The target is the nucleoid-associated protein DN745_01945 from Bradymonas sediminis.

Target sequence: MKGGFNNIVRQAQQMQSKIGKVQEEMADKKIEASTGGGVVTAVVTGDQKLVEIKISPDVVDPNDVEVLEEMILGAVNQAMKLAGDMMNEEVEKITGGMSIPGLF

Starting antibody Fv, with the heavy chain (HC) and light chain (LC) each numbered sequentially: VH: QVQLQQSGAELVKPGASVKLSCTPSGFTSRGSFIQWVKQRPEQGLEWIGRIYLRRGRAKYDPKFQGKATITADTSSNTAYLQLSSLTSEDTAVYYCASIDIFSTEGYGFDYWGQGTTVTVSS VL: DIEMTQSPSSLGVSVGEKVTMSCKSSQNFLSENKVYSPLAWYQQKPGQSPKLLIYWESIRASGVPDRFTGTGSGTDFTLTISSVKAEDLAVYYCQQSLEIPYTFGAGTKLELK

Predicted starting complex, target first:
Amino acid sequence: MKGGFNNIVRQAQQMQSKIGKVQEEMADKKIEASTGGGVVTAVVTGDQKLVEIKISPDVVDPNDVEVLEEMILGAVNQAMKLAGDMMNEEVEKITGGMSIPGLF
Amino acid sequence: QVQLQQSGAELVKPGASVKLSCTPSGFTSRGSFIQWVKQRPEQGLEWIGRIYLRRGRAKYDPKFQGKATITADTSSNTAYLQLSSLTSEDTAVYYCASIDIFSTEGYGFDYWGQGTTVTVSS
Amino acid sequence: DIEMTQSPSSLGVSVGEKVTMSCKSSQNFLSENKVYSPLAWYQQKPGQSPKLLIYWESIRASGVPDRFTGTGSGTDFTLTISSVKAEDLAVYYCQQSLEIPYTFGAGTKLELK
């Protein structure tokens, strides 16, 4: 129980603080992804809130809305994936890939 | 399986016009952008413009406005490049290339046609 | 227009040799919202159409051998061939797709010594 346990608890608390700070910082970052070579673009925050969609008029066709819907879904899903990957990478830098019981 | 078939070589005189074609095959035409690229002999690649086959709307490098006209025929799923007022500077191989509008993997031109040689000579 | 500058214009190499070639853009590709560079590399063998090798700076296109590696960030990009084969003799072009007009570098020609 002694000194070794208390040192682990202290390190875990320091990791929790750093992770919380990274999560706050990621919420302010924006990540974008697109489909069709940039004709539909989605922008999300690092904590995966969708904040913008940009659509080129070149792909707007009232008689074929399903194609546009697929491009929007593709762009949004990709942006969400990239944001999730960045969050995970930043958290792994803090934890070193280690799992400490009770830390999370 | 996916190919872009281009029209045959052209030998033309200065001042004339020529119209080149590019037809995807083995390919759903659901949402392709067709790019046109010029390559003069022993020279690099120049992007001319693109067209969204489904809508027929084209965009150009400003250098080629007035020289090039890009069109599409949606019934035949074919893109065209028309070059007007030909000079020796227009002697080149002209490629079509494509991007799938549903791809999220990047902006690389995935498929290229075999190229059409245009020779402008008096 | 974004200018793409490739160097060197040509390289003489021996089979099995490691090769690098450079591509520089006049603008930084990593803007506020982008996490990847919209940069592609193409291989063009004599008498053939260009073939996509690398997109998003570092992702190999389908069927491209792993001896081809793209790296870089911002404005400076590198294509590396870890061990050149005779079939790799070609001109290599970089291309930006950040904004139209899309632009290519002038090419790097790879030749055998």

All the structures and binding outcomes here come from computation, and none has been measured.

## Mutant 1

The starting design is our first template, and the model cannot place it reliably, so its contacts are unknown. We change HC phenylalanine 102 to isoleucine in CDR-H3, with LC glutamate 32 to tryptophan and LC tyrosine 36 to isoleucine in CDR-L1.

This is predicted to impair binding. The pose stays uncertain, leaving no contacts to explain why.

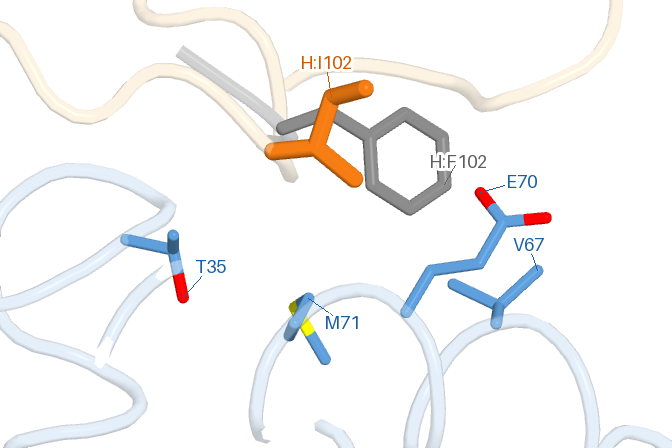
HC phenylalanine 102 to isoleucine near target Thr35, Val67, Glu70 and Met71, with the old side chain gray, the new one orange and target residues blue. Dashes in these pictures mark polar contacts in a single prediction; the description keeps to bonds found in a majority of the models.

## Mutant 2

On the same template, we change HC phenylalanine 33 to serine in CDR-H1, HC phenylalanine 102 to asparagine and HC serine 103 to asparagine.

Again the substitutions are predicted to impair binding. Giving up aromatic surface may cost something, but without a dependable pose that is a guess.

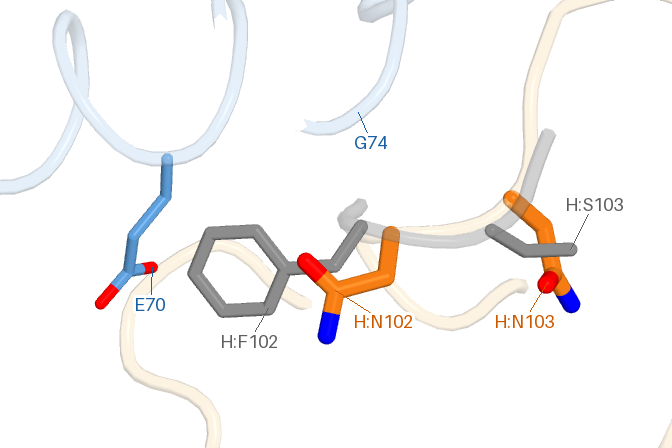
HC phenylalanine 102 and serine 103 to asparagine near target Glu70 and Gly74, with the old binder laid onto the new pose.

## Mutant 3

Still without known contacts, we change HC threonine 28 to arginine and HC glycine 31 to tyrosine in CDR-H1, plus LC glutamate 32 to lysine and LC asparagine 33 to tyrosine.

The combination is predicted to improve binding and becomes the template. A pose emerges. HC Arg28 forms a salt bridge with Glu70 on a target helix, and HC Tyr31 rests on that helix's Val67. LC Tyr33 lies across the target's strand residues Lys30, Ile31, Glu32 and Val43, with a backbone hydrogen bond to Glu32, while LC Lys32 only grazes target Lys30. The rings plausibly anchor both chains, though we cannot divide the credit.

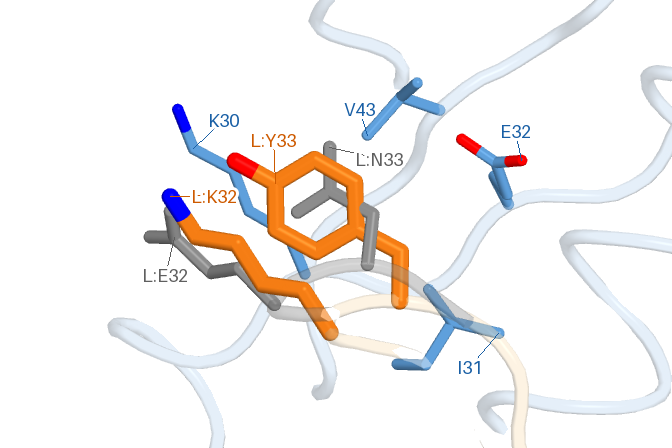
LC asparagine 33 to tyrosine and glutamate 32 to lysine beside target Lys30, Ile31, Glu32 and Val43.

## Mutant 4

Next come HC arginine 57 to lysine in CDR-H2, HC isoleucine 101 to valine and LC lysine 34 to methionine. HC Arg57 has no stable partner, HC Ile101 bonds backbone to backbone with target Gly36 and touches Met71, and LC Lys34 pairs with target Glu32.

Predicted binding is essentially unchanged, and the template stays. Valine keeps isoleucine's contacts, and HC Lys57 remains unengaged. Methionine touches target Glu32 without the salt bridge, a loss perhaps offset by HC Arg54 pairing with target Asp61 and HC Tyr52 meeting Asp58.

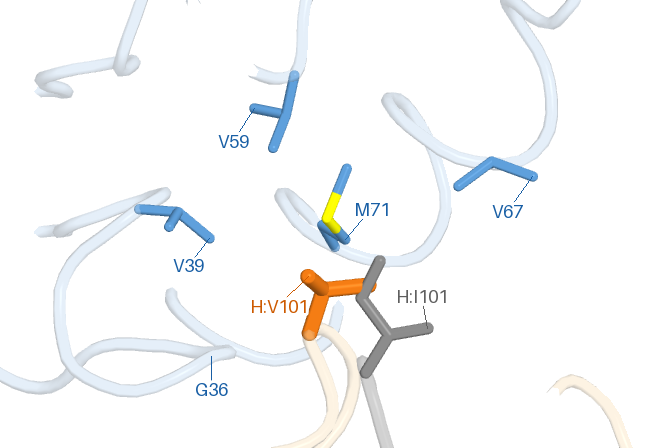
HC isoleucine 101 to valine among target Gly36, Val39, Val59, Val67 and Met71.

## Mutant 5

We change HC serine 103 to tyrosine, LC tyrosine 33 to histidine and LC tyrosine 36 to asparagine. HC Ser103 shares a backbone hydrogen bond with target Gly36, LC Tyr33 covers the target's strands, and LC Tyr36 has no lasting contact.

These substitutions are predicted to impair binding. The pose becomes unreliable, possibly from crowding near target Gly36 or poorer coverage of the strands.

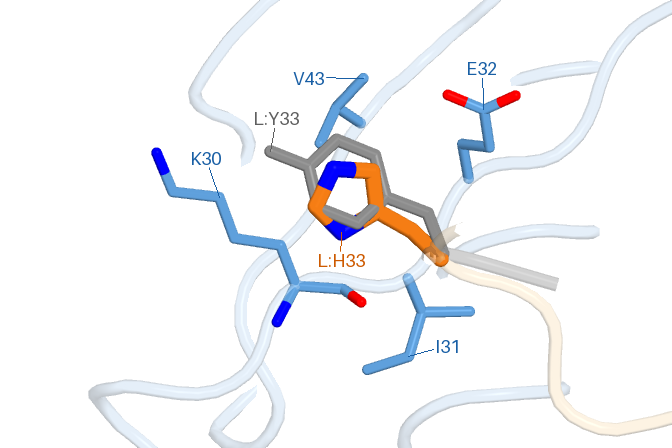
LC tyrosine 33 to histidine beside target Lys30, Ile31, Glu32 and Val43.

## Mutant 6

Now we take HC phenylalanine 33 to leucine, HC arginine 55 to asparagine and HC isoleucine 101 to valine. The phenylalanine touches target Val39, the arginine reaches the target's Val60 backbone and Asp61, and the isoleucine meets target Gly36 and Met71.

The mutant is predicted to improve binding, so we carry it forward. HC Leu33 touches both target Val39 and Val59, and HC Val101 preserves the old contacts. HC Asn55 hydrogen-bonds to the backbone of target Asp58 and Val60. Around it, HC Arg50 pairs with target Asp58, HC Arg54 with Asp61, and HC Arg57 bonds to the Pro57 backbone. A short amide may let CDR-H2 settle against this acidic loop.

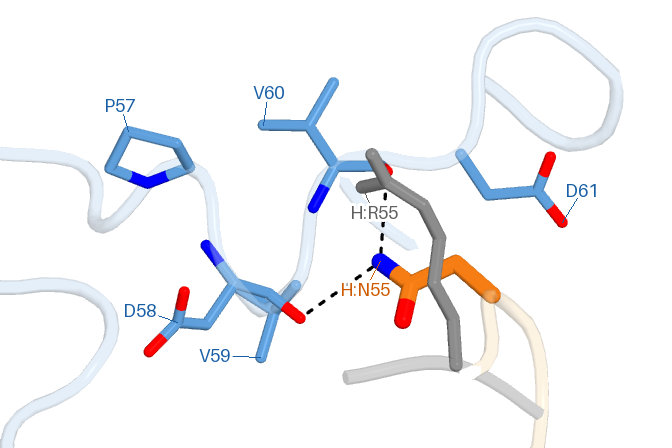
HC arginine 55 to asparagine along the target loop from Pro57 to Asp61.

## Mutant 7

We return HC asparagine 55 to arginine and HC valine 101 to isoleucine, and change LC tyrosine 33 to asparagine. These residues contact the target's acidic loop, its Gly36 and Met71, and its strands, respectively.

The result is predicted to impair binding. HC Arg55 bonds to the backbone at target Pro57 and Val60, but HC Arg54 loses target Asp64, HC Arg57 loses Pro57, and HC Leu33 loses Val39. LC Asn33 falls short of target Val43. Since isoleucine keeps valine's contacts, the other substitutions are likelier causes.

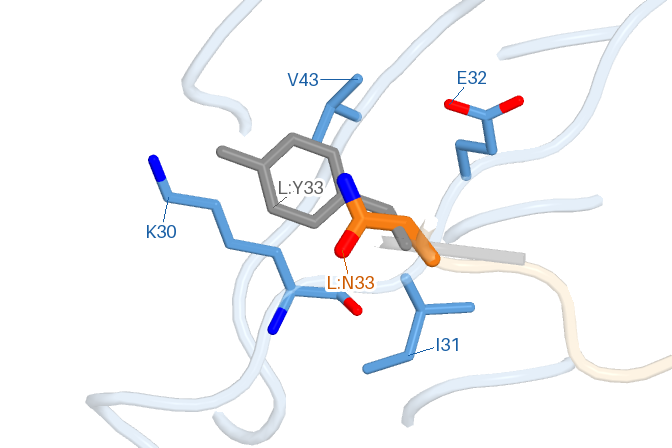
LC tyrosine 33 to asparagine beside target Lys30, Ile31, Glu32 and Val43.

## Mutant 8

In CDR-H3, we change HC phenylalanine 102 to leucine and HC tyrosine 107 to glycine. The phenylalanine sits on target Val67, Glu70 and Met71, while the tyrosine hydrogen-bonds to target Ser34 and leans on Gly37.

This pair is predicted to improve binding and gives us a new template. Leucine keeps the same helix partners, and glycine just brushes target Gly37. HC Arg28 also loses its salt bridge, and HC Leu33 loosens from target Val39. The contacts do not explain the gain, though less bulk may ease the loop's fit.

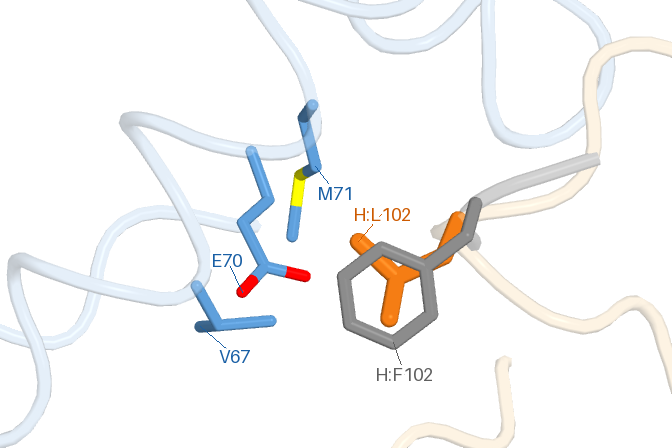
HC phenylalanine 102 to leucine against target Val67, Glu70 and Met71.

## Mutant 9

Here we take HC asparagine 55 to arginine and HC leucine 102 to phenylalanine. The asparagine holds the backbone of target Asp58 and Val60, and the leucine rests on the helix.

Restoring the larger residues is predicted to impair binding. Phenylalanine has leucine's partners, HC Arg28 regains target Glu70, and HC Leu33 packs against Gly36 and Val39. Arginine lies along the acidic loop but lacks the Asp58 backbone bond, which may matter more than those gains.

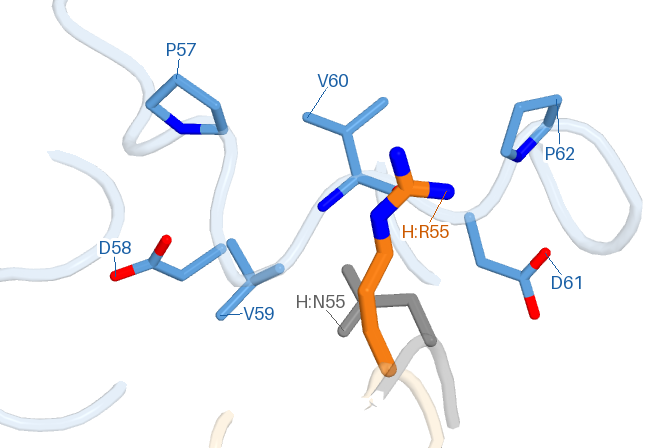
HC asparagine 55 to arginine along the target loop from Pro57 to Pro62.

## Mutant 10

We change HC tyrosine 52 to aspartate, HC arginine 54 to leucine, HC leucine 102 to phenylalanine and LC tyrosine 36 to histidine. HC Tyr52 touches target Asp58 and Val59, HC Arg54 pairs with Asp61 and Asp64, HC Leu102 meets the helix, and LC Tyr36 skims target Leu82.

Together they are predicted to impair binding severely, and no reliable pose survives. Charge is a likely reason, as we remove a positive group and add a negative one facing an acidic loop.

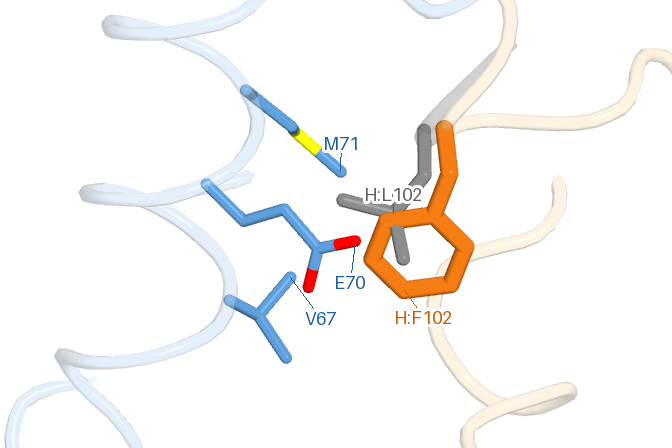
HC leucine 102 to phenylalanine near target Val67, Glu70 and Met71.

## Mutant 11

The substitutions are HC tyrosine 31 to phenylalanine, HC valine 101 to isoleucine and LC tyrosine 33 to asparagine. HC Tyr31 hydrogen-bonds to target Asp64 and touches Val67, HC Val101 meets Gly36 and Met71, and LC Tyr33 spans the strands.

They are predicted to impair binding sharply. Lacking the hydroxyl, HC Phe31 has no stable contact, and LC Asn33 retains only target Glu32. HC Ile101 additionally reaches target Val67 and LC Tyr36 meets Leu82, apparently too little to replace both tyrosines.

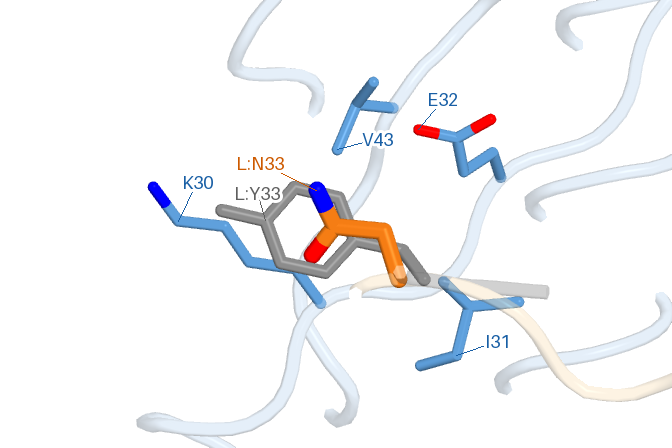
LC tyrosine 33 to asparagine near target Lys30, Ile31, Glu32 and Val43.

## Mutant 12

We combine HC arginine 57 to histidine, HC leucine 102 to tyrosine and LC tyrosine 33 to asparagine. The arginine bonds to the target's Pro57 backbone and pairs with Asp58, the leucine touches the helix, and the tyrosine covers the strands.

This mutant is predicted to impair binding greatly, and the model can no longer place it. Disturbing the loop, helix and strand contacts together probably leaves too little support.

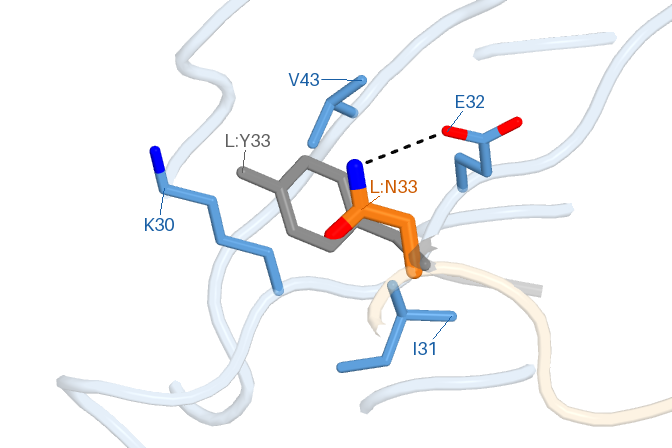
LC tyrosine 33 to asparagine, shown with target Lys30, Ile31, Glu32 and Val43.

## Mutant 13

We change HC leucine 33 to serine, HC tyrosine 52 to phenylalanine, HC valine 101 to tyrosine and HC glycine 106 to aspartate. On the target, the leucine grazes Gly36 and Val39, the tyrosine touches Asp58 and Val59, the valine meets Gly36 and Met71, and the glycine brushes Gly37.

The set is predicted to impair binding heavily. HC Tyr101 adds target Val67 and a hydrogen bond to Glu70, but the serine and aspartate find no steady partners. HC Phe52 loses target Val59, and HC Asn55 loses Val60. The bulky new ring may displace neighboring loops.

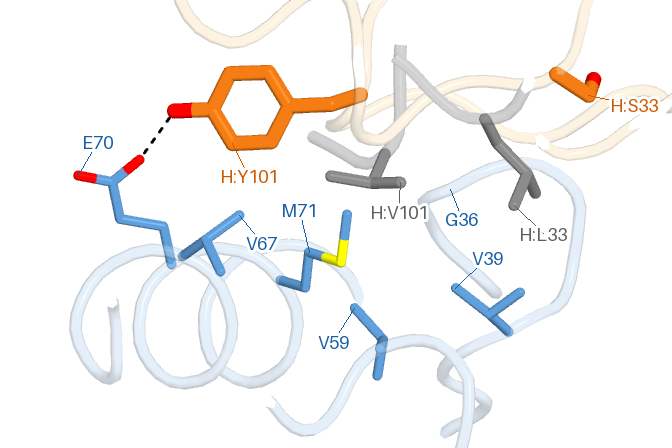
HC valine 101 to tyrosine and leucine 33 to serine among target Gly36, Val39, Val59, Val67, Glu70 and Met71.

## Mutant 14

Next are HC tyrosine 31 to proline and HC isoleucine 99 to leucine. The tyrosine engages target Asp64 and Val67, and the isoleucine lies against target Gly36.

These are predicted to impair binding by a wide margin. Leucine keeps Gly36 and proline keeps Val67, but the Asp64 hydrogen bond disappears, as does HC Arg54's bridge to target Asp61. New LC contacts with target Gly37, Gln78 and Leu82 do not compensate. As in mutant 11, the missing hydroxyl is a suspect.

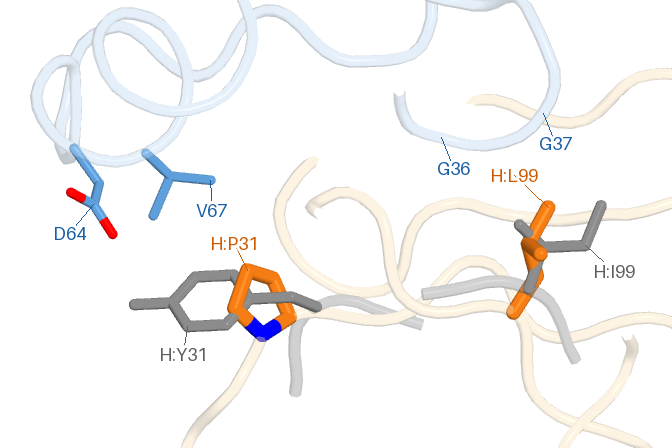
HC tyrosine 31 to proline and isoleucine 99 to leucine near target Gly36, Gly37, Asp64 and Val67.

## Mutant 15

In CDR-H2, we change HC asparagine 55 to tryptophan and HC lysine 59 to tyrosine. The asparagine holds the acidic loop's backbone, and the lysine lies against target Asp58.

The aromatic pair is predicted to impair binding strongly. Tryptophan packs against target Val59 and Val67 without the backbone bonds, and tyrosine hardly reaches Asp58. This loop seems to prefer polar and positive partners to added hydrophobic bulk.

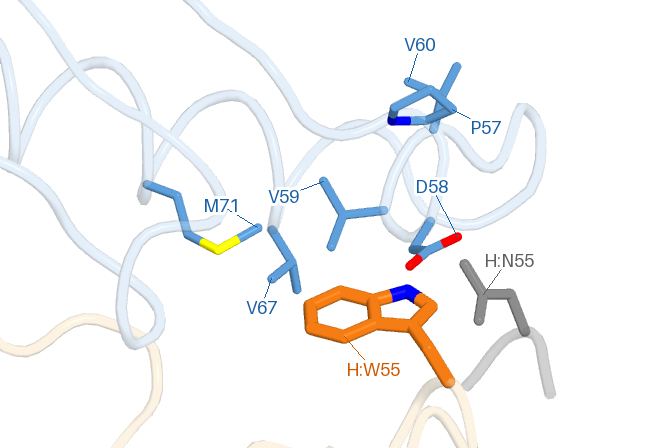
HC asparagine 55 to tryptophan near target Pro57 through Val60, Val67 and Met71.

## Mutant 16

We take HC arginine 57 to lysine, with LC glutamate 57 to alanine and LC isoleucine 59 to threonine in CDR-L2. The arginine engages target Pro57 and Asp58, while neither LC residue has a regular partner.

Predicted binding hardly moves, so we keep the template. Lysine retains the Pro57 backbone bond and touches Asp58 without a salt bridge, suggesting that this bridge is dispensable. The LC positions remain out of contact.

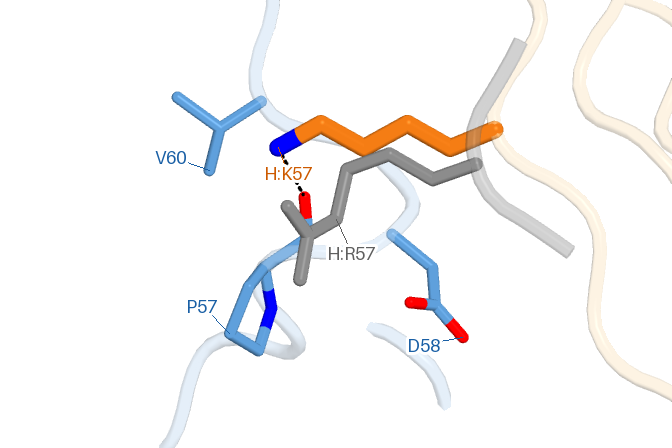
HC arginine 57 to lysine beside target Pro57, Asp58 and Val60.

## Mutant 17

We change HC serine 103 to threonine, HC glycine 107 to valine and LC tyrosine 33 to threonine. The serine bonds to target Gly36, the glycine brushes Gly37, and the tyrosine spans the strands.

The substitutions are predicted to impair binding. HC Thr103 keeps the backbone bond, and HC Val107 packs against target Gly37. LC Thr33 adds a hydrogen bond to target Glu32 but loses Ile31 and Val43, so reduced hydrophobic coverage is a plausible cause.

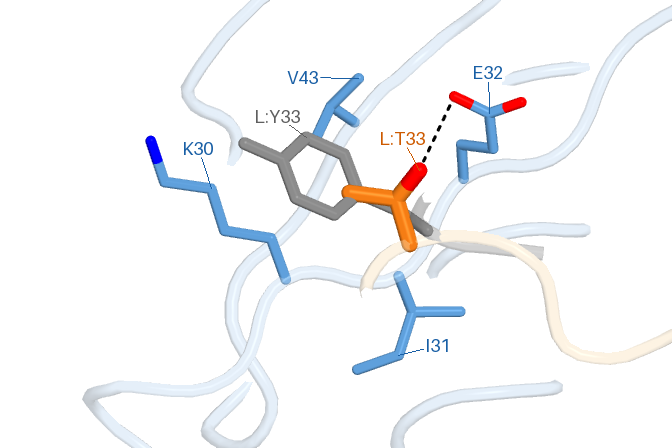
LC tyrosine 33 to threonine beside target Lys30, Ile31, Glu32 and Val43.

## Mutant 18

We change HC alanine 58 to threonine, HC aspartate 100 to histidine and HC glutamate 105 to arginine. Only the aspartate touches the target, lightly, at Gly36.

This is predicted to improve binding, and we adopt it. Direct contact stays minimal: threonine grazes target Asp58, histidine grazes Gly36, and arginine has no steady partner. Elsewhere, HC Arg28 regains target Glu70, HC Tyr31 packs against Asp64, and HC Leu33 against Gly36. Shedding negative charge near an acidic surface may help, though these contacts cannot establish that.

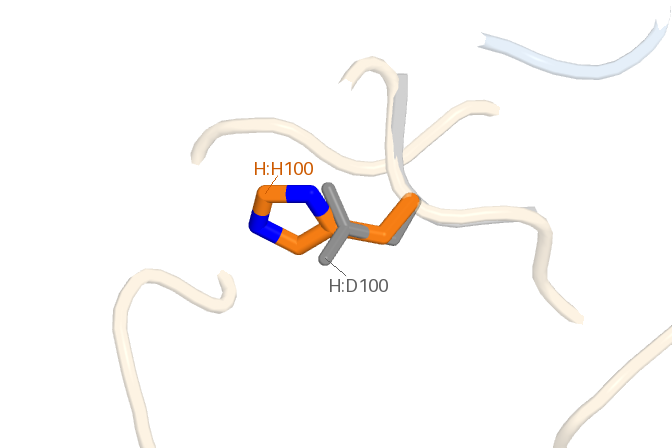
HC aspartate 100 to histidine, with no target residue close enough to draw.

## What this target wants

Mutant 18 is the best design overall, combining the substitutions of mutants 3, 6, 8 and 18. It has a confidently modelled interface and is predicted to bind far better than the start.

Final sequence: VH: QVQLQQSGAELVKPGASVKLSCTPSGFRSRYSLIQWVKQRPEQGLEWIGRIYLRNGRTKYDPKFQGKATITADTSSNTAYLQLSSLTSEDTAVYYCASIHVLSTRGGGFDYWGQGTTVTVSS VL: DIEMTQSPSSLGVSVGEKVTMSCKSSQNFLSKYKVYSPLAWYQQKPGQSPKLLIYWESIRASGVPDRFTGTGSGTDFTLTISSVKAEDLAVYYCQQSLEIPYTFGAGTKLELK

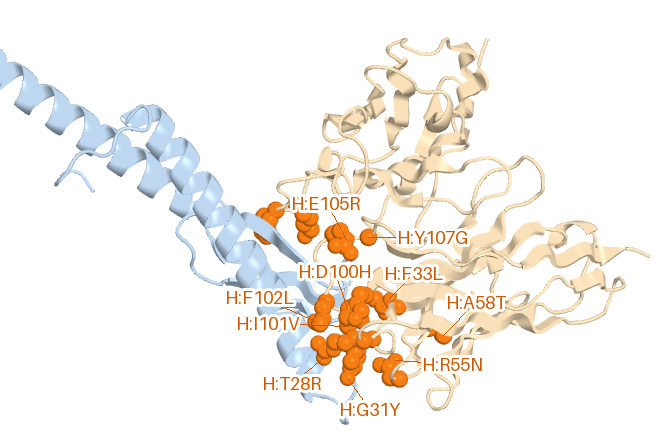
The final complex, with the target pale blue, the binder pale orange and side chains that differ from the start as orange spheres.

Substitutions always came in groups, so preferences at single positions are inferences. Around the target's Asp58, Asp61 and Asp64, the predictions favor positive side chains at HC 50, 54, 57 and 59, a compact asparagine at HC 55 to bond with the backbone, and HC Tyr52 against Val59. They favor tyrosine at HC 31, whose hydroxyl reaches target Asp64 while its ring covers Val67. HC Arg28 complements target Glu70, although one predicted gain came without that bridge.

Against the target's Gly36 loop, Val39 and helix around Met71, they favor moderate aliphatic residues: HC Leu33, Ile99, Val101 and Leu102. HC 101 and 103 supply backbone bonds to Gly36, and small residues suit HC 103 and 107. On the target's strands, they favor the broad ring of LC Tyr33, with LC Lys34 pairing with target Glu32 and LC Val35 touching Ile31 and Leu82.

The predictions argue against replacing HC Tyr31 or LC Tyr33, putting bulky residues at HC 55, introducing aromatics at HC 101 through 103, or adding negative charge opposite the acidic loop.